# A minibinder for an alphaproteobacterial nucleotide-binding domain-containing protein

Target sequence: MHQPTVLRSLHLQSPTWQNAEHVSRNVQVFAEYCSSQYSITRHRISSGEALPPRGGLWFDVRVNKFQTVPNDCYVRWRITNTGAVAMALNKGCGGFEKPIDAYRRWESLEYRGVHMAEAFIIRKADNRLVGFSDPFYVVIQ

Starting binder, 80 residues: MKTIQKEKAKSKGKTYNFVLDEITYKAKGKEQKVYILLVRQPKTGGRGPINLNNAKELKLDPKNKKDFKKLVKLVLKALN

The site on this nucleotide-binding domain-containing protein spans a strand surface (R78, T80, V114, M116, E118, F132, Y137), the N-terminal stretch from P4 to E21, and a patch around T82. The binder meets it mainly with strands and their adjoining loops. All structures and outcomes here are computed, and none comes from an assay.

Mutations always refer to the binder. Each variant is built on and compared with the working design, the best so far.

## Around target Y137 and G83

The variant D21M, L38F, K77T comes out far behind the starting design in the prediction. Originally, binder D21 hydrogen-bonds to target Y137, binder L38 rests on target M116 and P135, and helix residue K77 hardly reaches the target. Methionine cannot replace that hydrogen bond, but the variant has no reliable bound model, so the cause stays open.

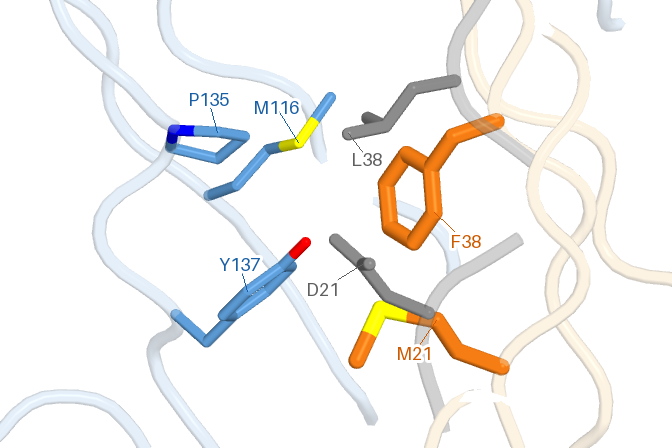
L38F and D21M near target M116, P135 and Y137, with old side chains gray, new ones orange and target residues blue. Here and below, any dashes link polar atoms that lie close in one sampled model; the text goes by what most predictions agree on, which may be fewer bonds.

With N54F, predicted affinity is much higher. This loop position trades a hydrogen bond to the backbone of target T82 for packing on target G83 and A84. Such small residues plausibly leave room for a ring to lie flat. N54F enters the working design.

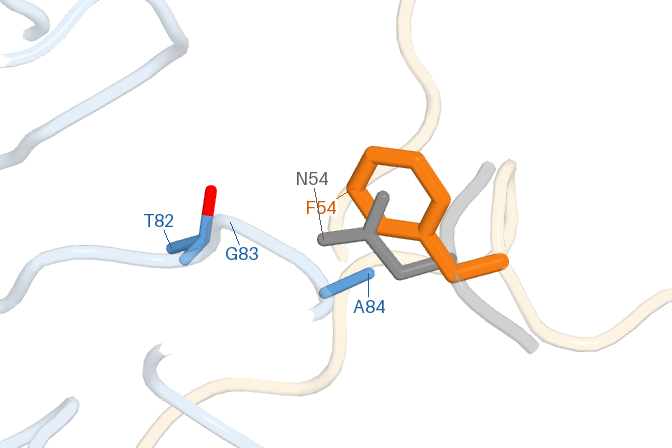
N54F beside target T82, G83 and A84.

## Strand 4, its neighbors and the sheet edge

G48A has a strongly negative predicted effect. The glycine in strand 4 only grazes target L12 and R78. Alanine packs on L12, but binder L38 loses target P135 and binder V39 loses target L10. The methyl group may shift the strand in this setting.

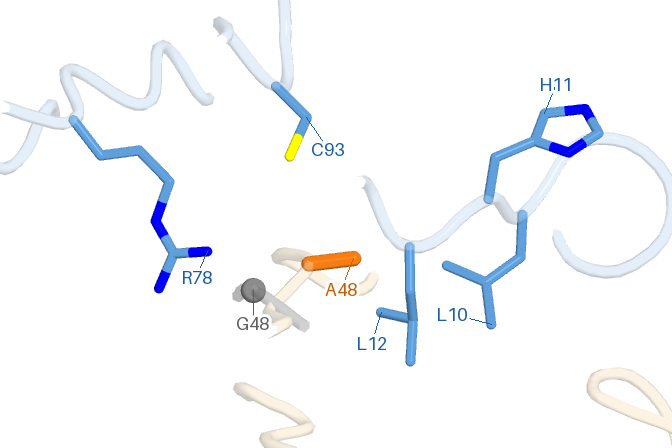
G48A with target L10, H11, L12 and R78.

Together, F54D, E57D and L79I lower predicted affinity. Binder D54 hydrogen-bonds to the backbone of target G83 but gives up the ring's packing. Binder D57 adds a hydrogen bond to target T5, and binder I79 stays on target L10. Losing the ring is a plausible cause, though it is not isolated.

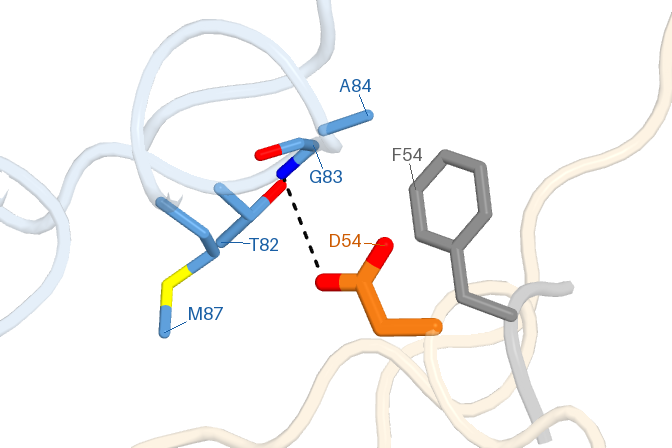
F54D with target T82, G83, A84 and M87.

K26D falls far behind in the prediction. In strand 2, both lysine and aspartate only brush target Q141. Distant contacts with target P135, L10 and A20 disappear, but nothing local explains so large a loss.

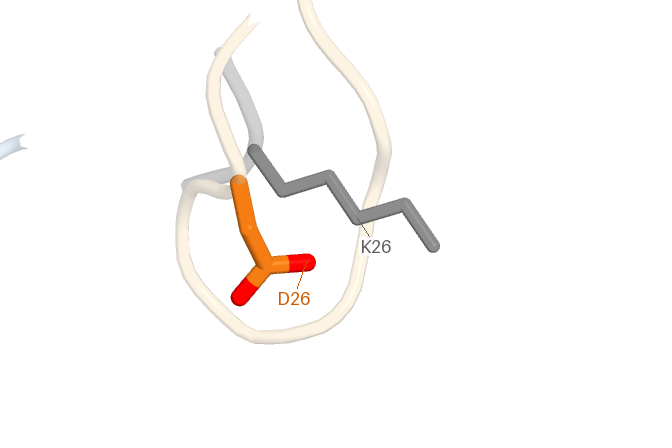
K26D, with no target residue near enough to draw.

Predicted affinity is much lower for R47Q, E57S and L79W combined. Binder Q47 keeps the backbone hydrogen bond to target R78 but loses arginine's bond to the target L10 backbone. Binder S57 lets go of target P4 and T5, while binder W79 swaps packing on target L10 for a bond to the target L7 backbone. Any of these losses could matter.

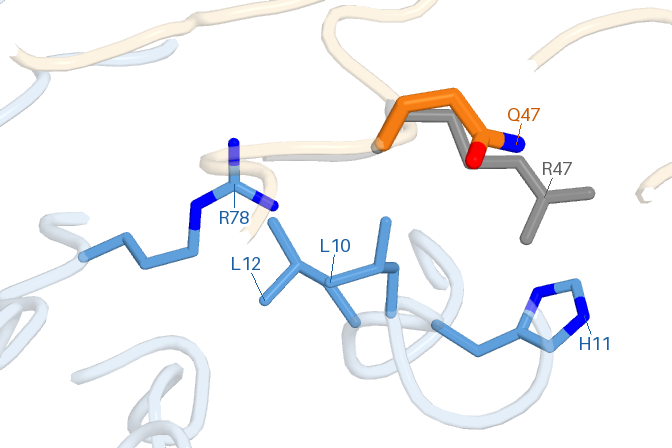
R47Q with target L10, H11, L12 and R78.

For P42L, the predicted effect is large and negative. The loop proline skims target V23 and F132, and leucine finds no steady partner. Binder K43 and T44 lose hydrogen bonds to target A20 and W17, suggesting that proline helps shape this version of the loop.

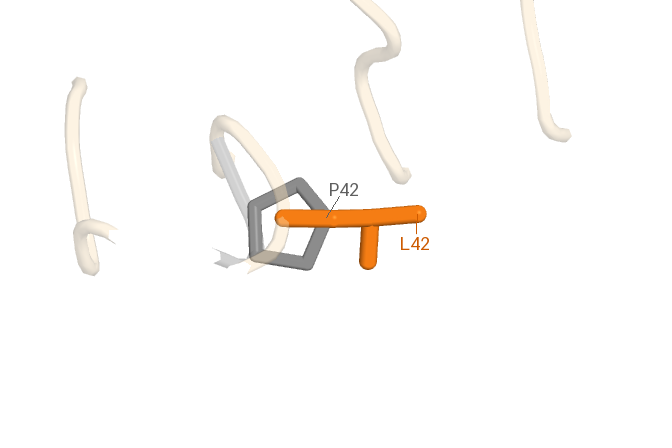
P42L, with no target residue within drawing range.

## The M116 surface and the G83 patch

L38F alone comes out behind in the prediction. In strand 3, the ring keeps leucine's contacts with target M116 and P135 and also reaches target E118. However, binder I36 leaves target T82 and binder P49 loses its bond to target S9. The extra bulk may displace neighboring contacts.

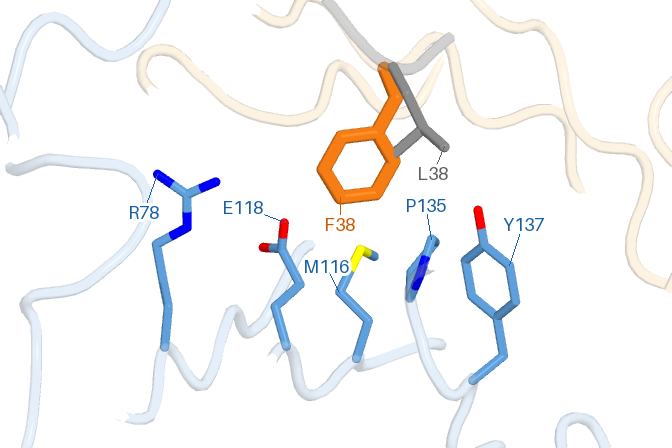
L38F with target R78, M116, E118, P135 and Y137.

F54L lowers predicted affinity. Leucine leaves target G83 and A84 and only grazes target V6, while binder N51 loses its hydrogen bond to target T82. Hydrophobicity alone seems insufficient here.

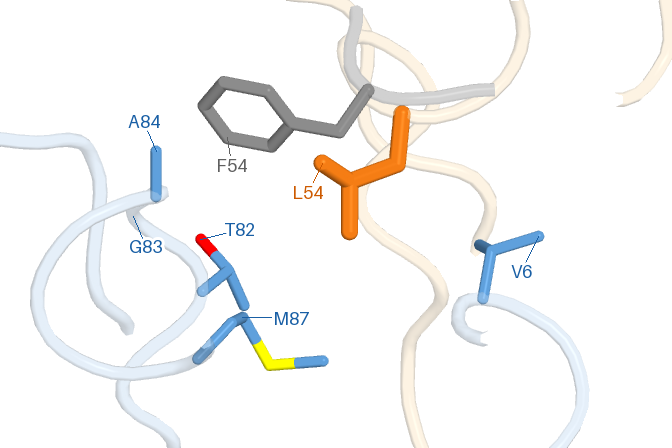
F54L with target V6, T82, G83, A84 and M87.

L38N comes out ahead in the prediction. Packing on target M116 and P135 gives way to a hydrogen bond with target Y137. Beside the tyrosine hydroxyl, a compact polar group appears more useful than a bulky nonpolar one. The working design now carries N54F and L38N.

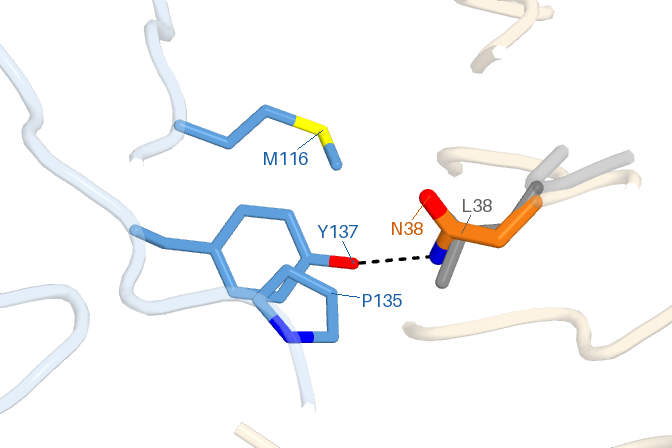
L38N with target M116, P135 and Y137.

## The loop between strands 3 and 4

R40Q, G46D and F54I together have a strongly negative predicted effect. The mutations remove binder R40's salt bridge to target E118, put a charge near target P15, and take the ring off target G83 and A84. No dependable complex emerges to separate their effects.

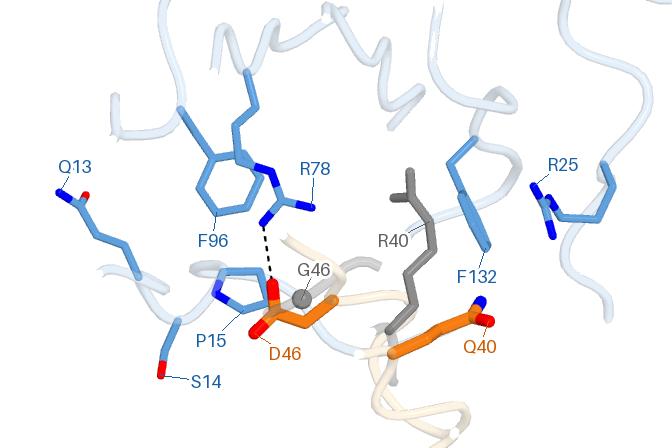
R40Q and G46D amid target P15, R25, R78 and F132.

With G46F, predicted affinity is far lower. The glycine lies close to target P15, and the variant cannot be placed on the target with confidence. The strand may need glycine's small size or backbone freedom here.

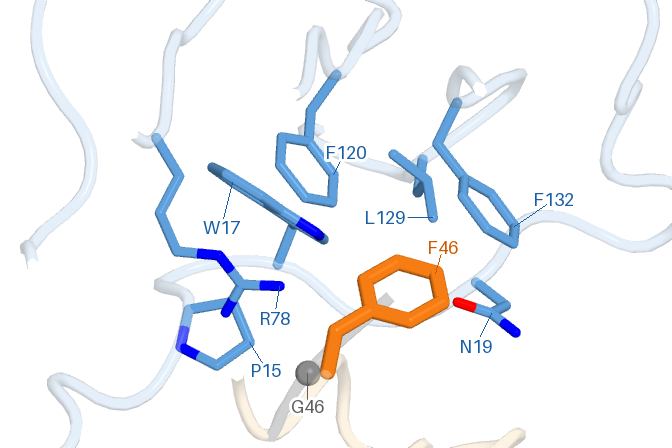
G46F with target P15, W17, R78 and F120.

P42L, now on the N38 background, ends up far behind in the prediction. Leucine again makes no lasting contact, and binder K43 loses its backbone bond to target A20 and its salt bridge to target E21. This again suggests a disturbed loop.

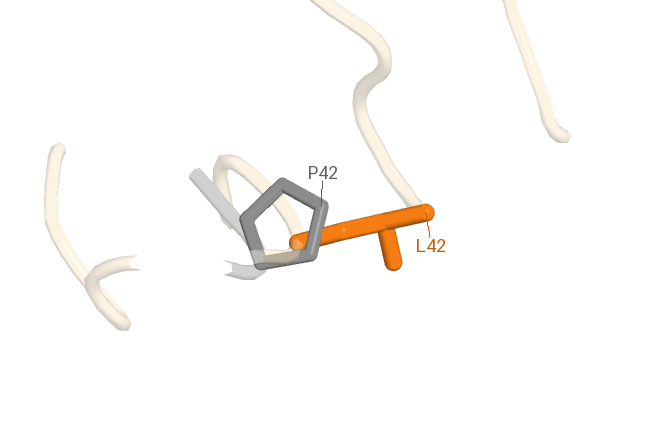
P42L, with no target residue close enough to show.

The predicted effect of K43V, G48M and L79I is negative. Binder V43 packs on target N19 and A20 but cannot keep the salt bridge to target E21. Binder M48 gains packing on target L10, H11 and L12, while binder I79 nearly loses L10. The added packing apparently fails to offset the losses.

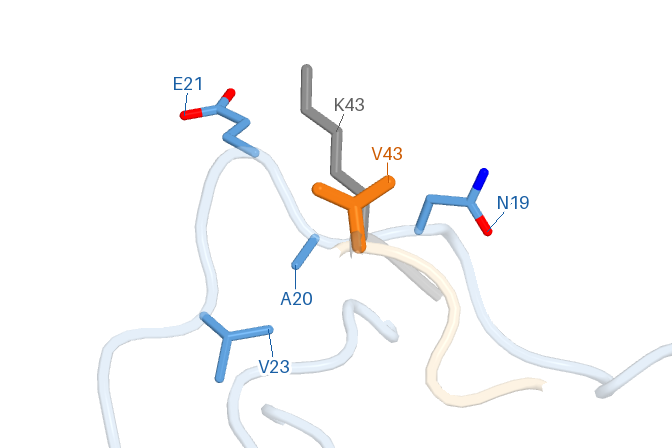
K43V with target N19, A20, E21 and V23.

Combining P42L, G48A and P49T gives higher predicted affinity. Binder L42 now packs on target E21 and makes a backbone hydrogen bond to target N19, while binder A48 makes only glancing contacts. Binder T49 keeps proline's packing on target T80 and M116, drops its contacts with target S9 and T82, and hydrogen-bonds to target R78. Binder R40 loses its salt bridge, but also its unfavorable closeness to target R78.

P42L and G48A were each unfavorable alone, so the segment probably rearranges as a unit. P49T is never tested alone and cannot take sole credit. All three join the working design.

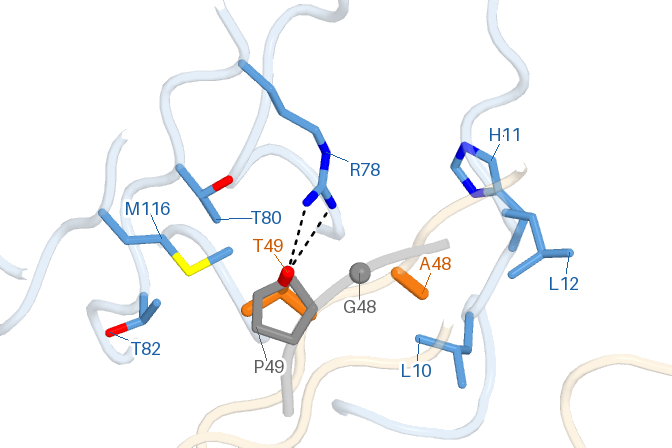
P49T and G48A with target L12, R78, T80 and M116.

## Around target T82 and Y137

N51I leaves predicted affinity much lower. The asparagine in strand 4 hydrogen-bonds to both the backbone and side chain of target T82 and touches target M87. Isoleucine keeps only packing on T82, so the amide's bonds likely anchor this strand.

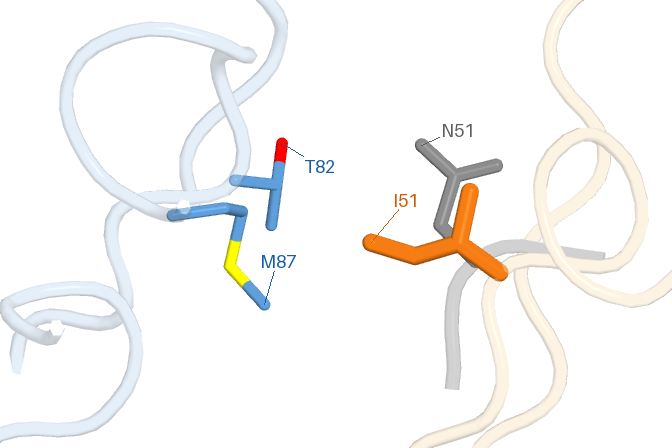
N51I with target T82 and M87.

M1F comes out behind in the prediction. The N-terminal residue still packs on target Y137 and adds target S47. Elsewhere, binder L42 loses target E21 and binder A78 loses target L10. The local contacts offer no clear explanation.

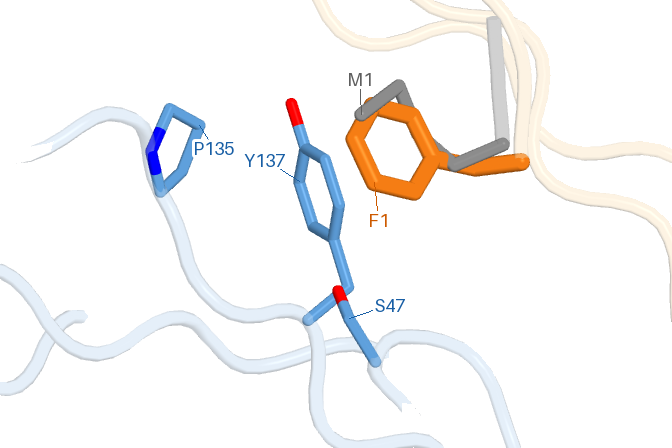
M1F with target S47, P135 and Y137.

On this background, F54L has a negative predicted effect. Leucine holds target G83 and A84 but misses target M87, which phenylalanine now reaches. In both backgrounds, the ring seems to cover this patch better.

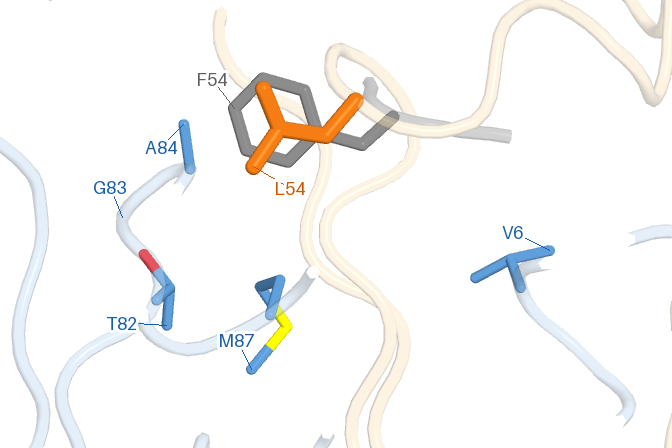
F54L with target V6, T82, G83, A84 and M87.

## What this target wants

The best design carries L38N, P42L, G48A, P49T and N54F. It comes out far ahead of the start in the prediction, with a confidently modelled interface.

Final sequence: MKTIQKEKAKSKGKTYNFVLDEITYKAKGKEQKVYILNVRQLKTGGRATINLNFAKELKLDPKNKKDFKKLVKLVLKALN

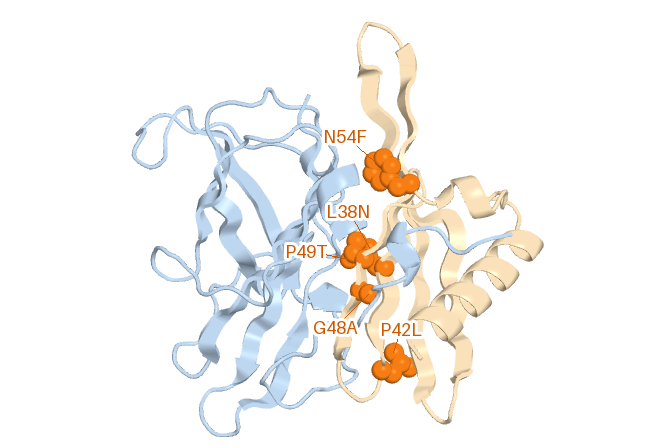
The final complex, with the target pale blue, the binder pale orange and changed side chains as orange spheres.

The predictions favor an aromatic ring at binder position 54, over target G83, A84 and M87. They favor small amides at binder positions 51 and 38, hydrogen-bonding to target T82 and Y137 respectively. Binder L42, A48 and T49 are favored as a set, with the threonine bonding to target R78.

Other contacts in the final model are not tested individually. Binder D21 hydrogen-bonds to target Y137, and binder R47 forms a salt bridge with target E118. Binder I23, Y25, V34 and I36 cover target V114, Y137 and V139, while binder I50 and L79 pack around target L10.

On the binder, the predictions argue against phenylalanine at 1, 38 or 46, aspartate at 26, isoleucine at 51, leucine at 54, and P42L or G48A alone. Extra contacts from a larger side chain are not enough, as they often come with losses elsewhere in the interface.